A nanobody against a bacterial DUF2442 domain-containing protein

Target, the DUF2442 domain-containing protein: MLSINSAKYADKYNLQLTFNNGREGMVNLEDIVLKDKRKIFLKLKDISNFKNFKVDHSTVVWFNELDLAPEYLFYLAFKEDKNLQGQFKKWGYIA

Starting nanobody, numbered sequentially along the chain: QVQLQESGGGLVQAGGSLRLSCAASGRTFRIHAMGWFRQAPGKEREFVTAISRNGGRTNYADSVKGRFTISRDNAKNTAYLQMNSLKPEDTAVYYCAGNKVGLLGEPDDFDYWGQGTQVTVSS

Predicted starting complex, target first:
Amino acid sequence: MLSINSAKYADKYNLQLTFNNGREGMVNLEDIVLKDKRKIFLKLKDISNFKNFKVDHSTVVWFNELDLAPEYLFYLAFKEDKNLQGQFKKWGYIA
Amino acid sequence: QVQLQESGGGLVQAGGSLRLSCAASGRTFRIHAMGWFRQAPGKEREFVTAISRNGGRTNYADSVKGRFTISRDNAKNTAYLQMNSLKPEDTAVYYCAGNKVGLLGEPDDFDYWGQGTQVTVSS
């Protein structure tokens, strides 16, 4: 089961993540924070709130209520990797 | 695609218990946050509870805290809602729902919906 080992704030809406499969990657959360209409993300537009995350129960969590799936974070970090497209299709992130 | 099918609804007397099941088809259940919502006649659909993909986090509406428990069994691709101390106001169609992002709250957070199962609590 994929999980997050560590997360560090990088800049803007970017996090540097280490996954339990040994991969490291930069995740850009700008689109979900700025363009997604769901109310839980409105608070994250404020950079001080965005920086105030923790790794808890093997994933990145904000406000003890926004609990992003490690598979989603992995998809965002590596979505251009040609060798992973089959996995992203299997997970349902691409057609 | 993920398809969701609820079961376990029915008629129960006030103070009684029911356990709802939400069976998922497809290969992606284990990466979904799962939730339960309900809709009484003439009312908007309301949040009941949600659980993260690994079961580590749960969220409950205030009206059901202490009475309802959400759980999941990823080996069986199934989420459960244990409803205890049922009241007539719990009467509604109950829907299960899922999302791949990991959100545990509002109906708009959820992408996949079941067809619903009727729960009727008589006084």
């Amino acid at each position: 089961m994929l999980s997050i080992n560590s997360a560090k704030y990088a800049d803007k809406y970017n996090l540097q993540l280490t996954f339990n499969n040994g991969r490291e990657g930069m995740v850009n959360l700008e689109d979900i924070v700025l363009k997604d209409k769901r109310k839980i993300f409105l608070k994250l537009k404020d950079i001080s709130n965005f920086k105030n995350f923790k790794v808890d129960h093997s994933t990145v969590v904000w406000f003890n209520e926004l609990d992003l799936a490690p598979e989603y974070l992995f998809y965002l970090a590596f979505k251009e990797d040609k060798n992973l497209q089959g996995q992203f299709k299997k997970w349902g992130y691409i057609a | 695609q993920v398809q969701l099918q609820e079961s376990g609804g029915g008629l129960v007397q006030a103070g009684g218990s029911l356990r709802l099941s939400c069976a998922a088809s497809g290969r992606t259940f284990r990466i979904h946050a799962m939730g339960w919502f309900r809709q009484a006649p003439g009312k908007e659909r309301e949040f009941v509870t949600a659980i993260s993909r690994n079961g580590g986090r749960t969220n409950y509406a205030d009206s059901v805290k202490g009475r309802f428990t959400i759980s999941r069994d990823n080996a069986k691709n199934t989420a459960y809602l244990q409803m205890n101390s049922l009241k007539p106001e719990d009467t509604a169609v109950y829907y299960c729902a899922g999302n791949k992002v990991g959100l545990l709250g509002e109906p708009d957070d959820f992408d996949y919906w079941g067809q619903g199962t009727q729960v009727t609590v008589s006084s």

All structures and binding effects described here are predicted by computation, and none is a laboratory measurement.

1. The first variant has lysine in place of the nanobody's Arg53, in CDR2, and its predicted binding is weaker. The arginine forms a salt bridge with target Glu71, hydrogen-bonds to the backbone of Leu2 and lies against Met1 and Pro70. With lysine, no reliable complex emerges. Charge alone seems insufficient, perhaps because lysine lacks arginine's reach and broad hydrogen-bonding group. The starting design remains the template on which substitutions are made.

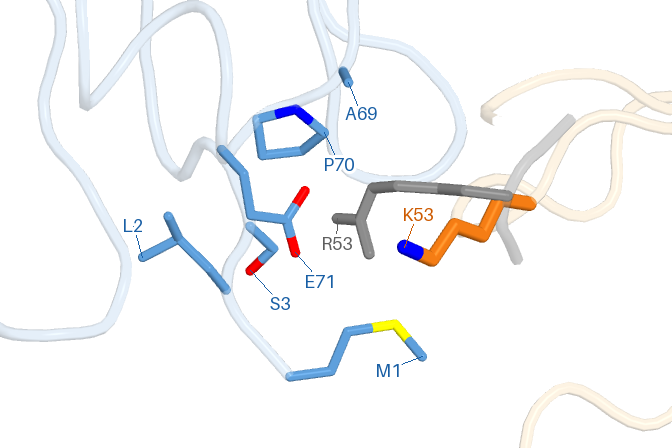
Lysine (orange) in place of Arg53 (gray), with target residues in blue, including Met1, Leu2, Pro70 and Glu71. In every panel, a dashed line is a polar contact in that particular model; a bond that most other predictions lack is treated as absent in the text.

2. Phenylalanine in place of Ile31, in CDR1, is predicted to be advantageous. The ring keeps isoleucine's contacts with target Glu71, Trp91 and Tyr93 and also reaches Ala69, plausibly covering this partly aromatic patch more fully. The whole nanobody shifts, so the benefit need not be local: its Arg53 now pairs with target Asp67, and its Arg27 hydrogen-bonds to the backbone of target Lys89. This variant becomes the template.

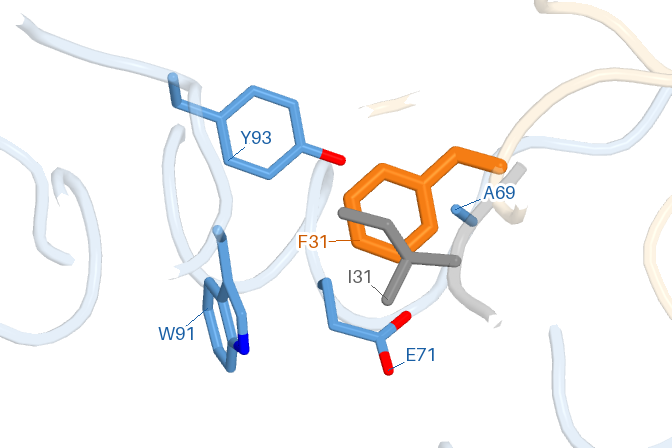
Phenylalanine in place of Ile31, with target Ala69, Glu71, Trp91 and Tyr93.

3. With histidine in place of Arg30 in CDR1 and phenylalanine in place of Arg53, predicted binding is much weaker. In the template, Arg30 forms a salt bridge with target Glu71, while Arg53 forms one with Asp67 and touches Thr59 and Ala69. The variant has no dependable binding arrangement. Removing positive charge opposite these acidic residues is a likely cause, but the two substitutions cannot be judged separately. Neither is kept.

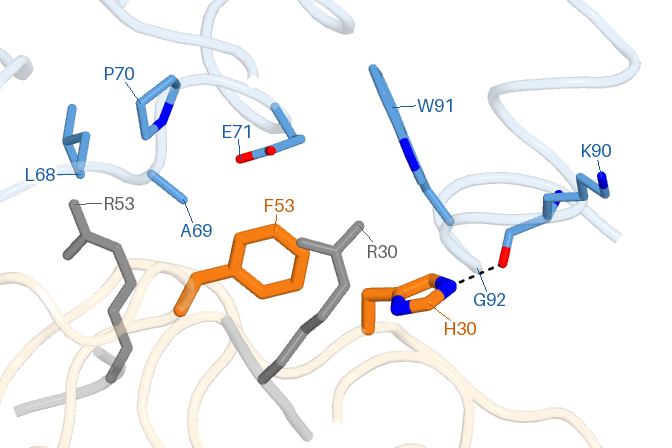
Histidine in place of Arg30 and phenylalanine in place of Arg53, with target residues including Ala69, Pro70, Glu71 and Trp91.

4. Isoleucine in place of Leu104, in CDR3, makes predicted binding stronger. Leucine has no consistent partner, whereas isoleucine rests against target Glu65 and forms a backbone hydrogen bond with it, as does the neighbouring Gly105. Side chains branched at the beta carbon favor an extended backbone, which may help the loop align with this target strand. Although the nanobody's Arg53 gives up its salt bridge to target Asp67, the variant is the new template.

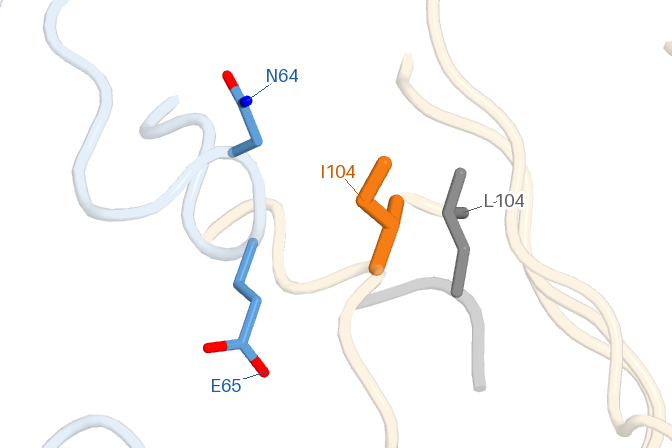
Isoleucine in place of Leu104, with target Asn64 and Glu65.

5. Tyrosine in place of Arg30 is predicted to be damaging. Arg30 has no stable contact in this template, and the tyrosine finds one with target Met1. However, the nanobody's Gly102 loses its backbone hydrogen bond to target Asp67, and Ile104 and Gly105 lose theirs to Glu65. The new contact in CDR1 apparently fails to make up for the disturbed pairing of CDR3, and Arg30 stays.

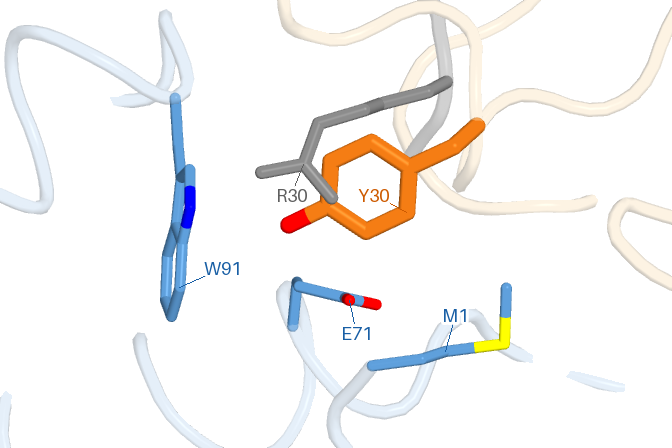
Tyrosine in place of Arg30, with target Met1, Glu71 and Trp91.

6. For tryptophan in place of Phe31, predicted binding is weaker. Both rings lie against target Glu71 and Trp91, so the contacts do not explain the difference. The bulkier indole may simply fit less well while reaching no new partner. The template keeps phenylalanine.

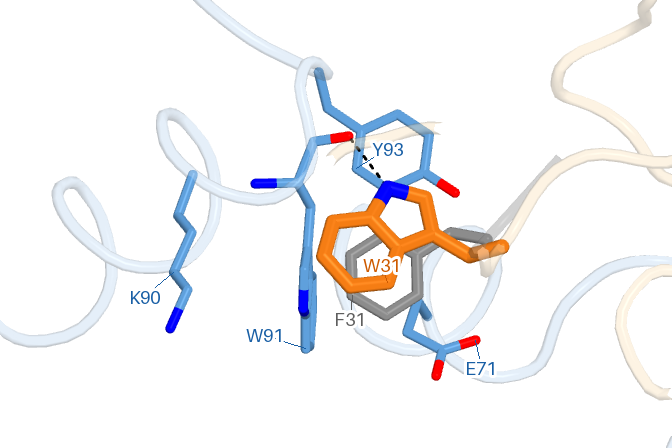
Tryptophan in place of Phe31, with target Glu71, Lys90, Trp91 and Tyr93.

7. Aspartate in place of Gly105, in CDR3, is predicted to be severely damaging. Glycine's backbone hydrogen bond with target Glu65 gives way to a carboxylate close to that residue's own negative charge. The nanobody's Ile104 also loses its bond to Glu65, and its Asp108 leaves target Lys39. Repulsion, possibly with the loss of glycine's flexibility, probably pushes the loop off the strand. The substitution is dropped.

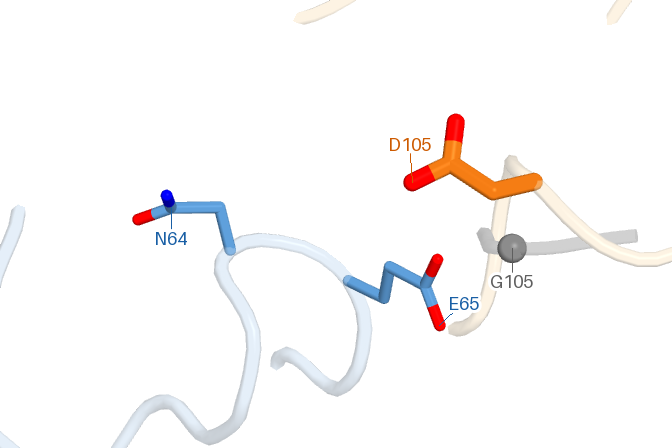
Aspartate in place of Gly105, with target Asn64 and Glu65.

8. The next variant combines methionine in place of Arg57 in CDR2 with valine in place of Pro107 in CDR3, and predicted binding is much stronger. Arginine forms salt bridges with target Asp56 and Asp67, hydrogen-bonds to His57 and touches Val61. Methionine instead nestles among His57, Val61, Asn64 and Asp67, where a flexible nonpolar chain may fit without the cost of burying a charge. Nearby, the nanobody's Ser52 meets target Asp67, and its Arg53 gains contact with Thr59 and a hydrogen bond to the His57 backbone. Position 107 has no lasting target contact before or after, but replacing proline could reshape the loop, and Gly105 does lose its bond to target Glu65. Neither substitution can be credited alone, and both enter the template.

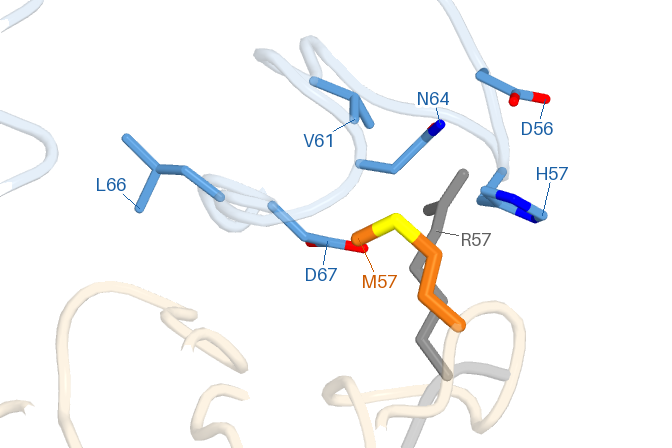
Methionine in place of Arg57, with target Asp56, His57, Val61, Asn64 and Asp67.

9. Arginine in place of Leu103, in CDR3, leaves predicted binding far weaker. Leucine sits against target Arg38, Ile40 and Glu65. The arginine abandons these for contact with Leu66 and a backbone hydrogen bond to Asp67, and the salt bridge from nanobody Arg30 to target Glu71, present in this template, disappears. A site lined by Ile40 and the positive Arg38 probably suits another positive side chain poorly. The template is unchanged.

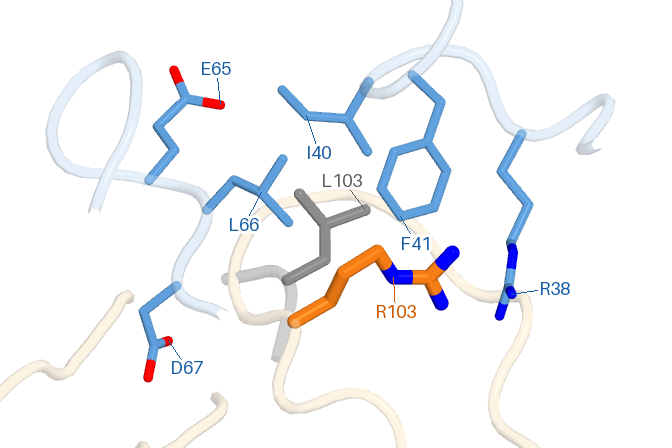
Arginine in place of Leu103, with target Arg38, Ile40, Glu65, Leu66 and Asp67.

10. Glycine in place of Asn99, in CDR3, is predicted to be highly damaging. Asparagine only grazes target Arg38, and glycine has no regular partner, so direct contacts hardly account for so large an effect. More distantly, the nanobody's Arg53 and Met57 lose their contacts with target His57. Asn99 may support a loop shape that positions the rest of the interface, and it is retained.

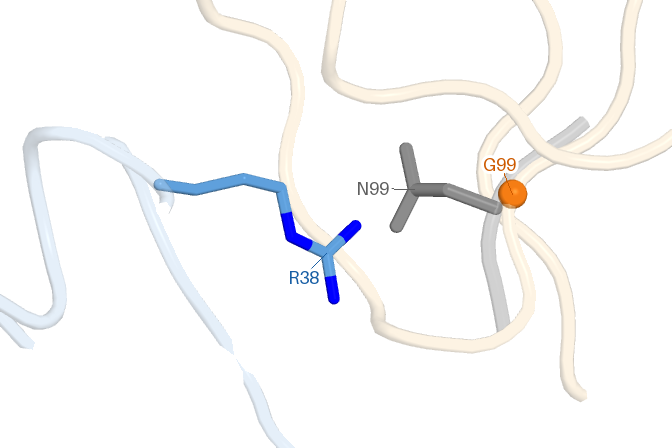
Glycine in place of Asn99, with target Arg38.

11. Isoleucine in place of Val101, in CDR3, is predicted to be tolerated, with essentially no change in binding. Valine touches target Ile32 and Phe41, and isoleucine extends to Leu66, Leu68 and Tyr72 as well. This hydrophobic pocket appears to have room for an extra carbon, but the added contacts bring no evident benefit. Valine stays in the template.

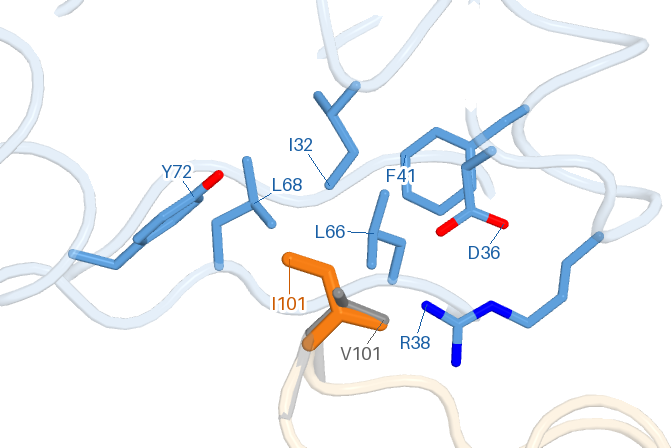
Isoleucine in place of Val101, with target Ile32, Phe41, Leu66, Leu68 and Tyr72.

12. With leucine in place of Asp111, in CDR3, predicted binding is much weaker. Aspartate forms a salt bridge with target Arg38, which leucine cannot do, and the variant settles into no trustworthy pose. The charge pair probably helps anchor the loop, so Asp111 is kept.

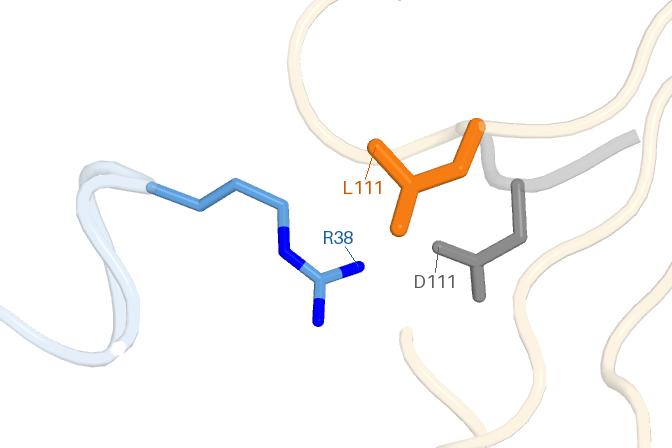
Leucine in place of Asp111, with target Arg38.

13. Isoleucine in place of Leu103 is predicted to be advantageous. Both isomers contact target Arg38, Ile40 and Glu65, so the local partners leave the gain unexplained, though different branching may improve the fit while keeping the position nonpolar. Elsewhere the nanobody's Phe31 regains contact with target Ala69, and its Asp109 comes near the like-charged target Glu65 without cancelling the benefit. This variant takes over as the template.

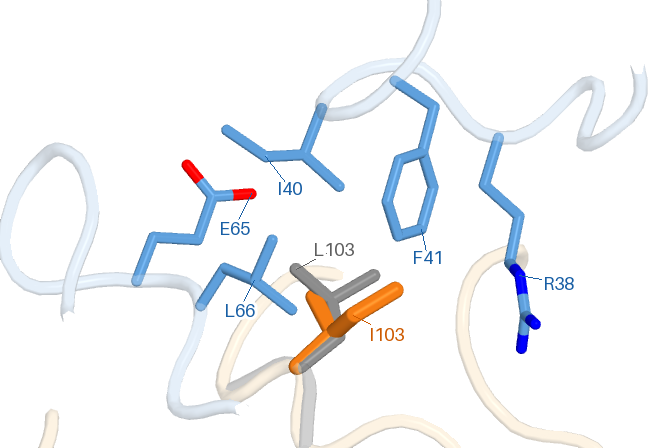
Isoleucine in place of Leu103, with target Arg38, Ile40, Phe41, Glu65 and Leu66.

14. Valine in place of Phe31 makes predicted binding far weaker. The ring spans target Ala69, Glu71 and Trp91, whereas valine holds no persistent contact and seems too short to reach them. Since isoleucine and tryptophan also fare worse in earlier templates, this patch appears to prefer a side chain of phenylalanine's size and shape. Phe31 remains.

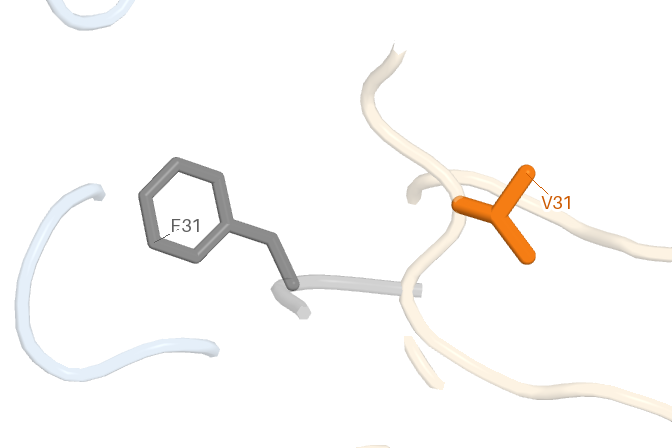
Valine in place of Phe31, with the old binder laid onto the new pose and no target residue close enough to be drawn.

15. Threonine in place of Asn54, in CDR2, is predicted to be damaging. Asparagine hydrogen-bonds to the backbone of target His57, a residue that threonine only brushes. The adjacent Arg53 also loses its packing against target Thr59 and Asp67. The shorter, branched side chain probably cannot present its hydroxyl where the amide lies, and the substitution is set aside.

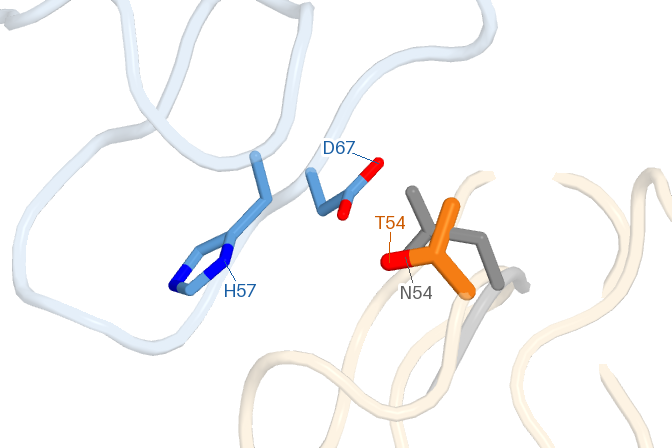
Threonine in place of Asn54, with target His57 and Asp67.

16. For tyrosine in place of Ser52, in CDR2, predicted binding is much weaker. Either residue touches target Asp67, but with tyrosine the nanobody's Arg53 no longer lies against target Thr59 and Asp67, and its Phe31 loses target Ala69. The large ring likely crowds a space that serine fits, displacing its neighbours. Serine is retained.

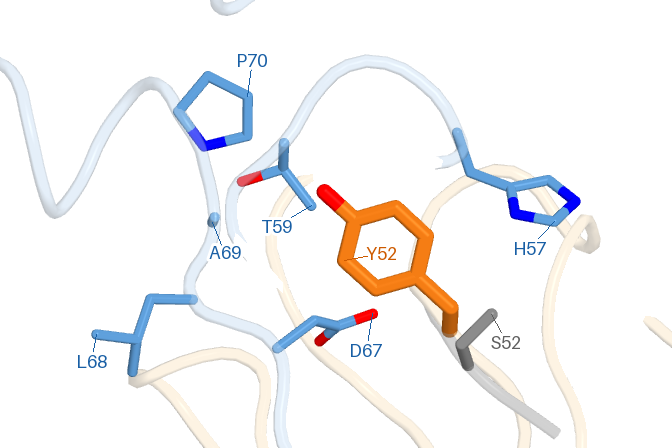
Tyrosine in place of Ser52, with target residues including His57, Thr59, Asp67 and Ala69.

The best design is variant 13, which carries Phe31, Met57, Ile103, Ile104 and Val107. Its predicted binding is much stronger than that of the starting nanobody, and its interface is modelled with confidence.

Final sequence: QVQLQESGGGLVQAGGSLRLSCAASGRTFRFHAMGWFRQAPGKEREFVTAISRNGGMTNYADSVKGRFTISRDNAKNTAYLQMNSLKPEDTAVYYCAGNKVGIIGEVDDFDYWGQGTQVTVSS

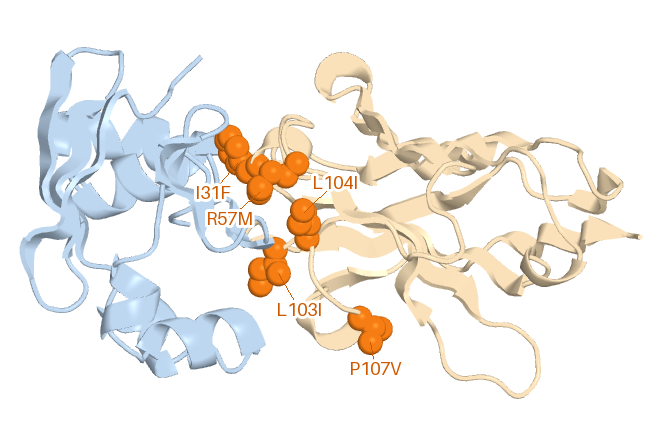
The final complex, with the target pale blue, the nanobody pale orange and side chains that differ from the start as orange spheres.

For this target, the predictions favor a CDR3 that pairs its backbone with the target strand, Gly102 with Asp67 and Ile104 with Glu65. Nonpolar, beta-branched side chains suit this stretch: valine or isoleucine at 101 against target Ile32 and Phe41, isoleucine at 103 against Arg38 and Ile40, and isoleucine at 104. Acidic residues further along meet the target's basic ones, Asp111 with Arg38 and Glu106 with Lys39, though only the first pair is tested.

In CDR1, the predictions favor phenylalanine at 31 against target Ala69, Glu71 and Trp91, and arginine at 30 opposite Glu71. In CDR2, they favor a small residue at 52, arginine at 53 beside target Asp67, and asparagine at 54 bonded to the target His57 backbone. Methionine at 57 is supported only in combination with Val107.

The substitutions to avoid, by these predictions, are negative charge at 105, positive charge at 103, a bulky ring at 52, a much smaller or larger residue at 31, and loss of the charge at 111. Asn99 is also best left in place, despite making little direct contact with the target.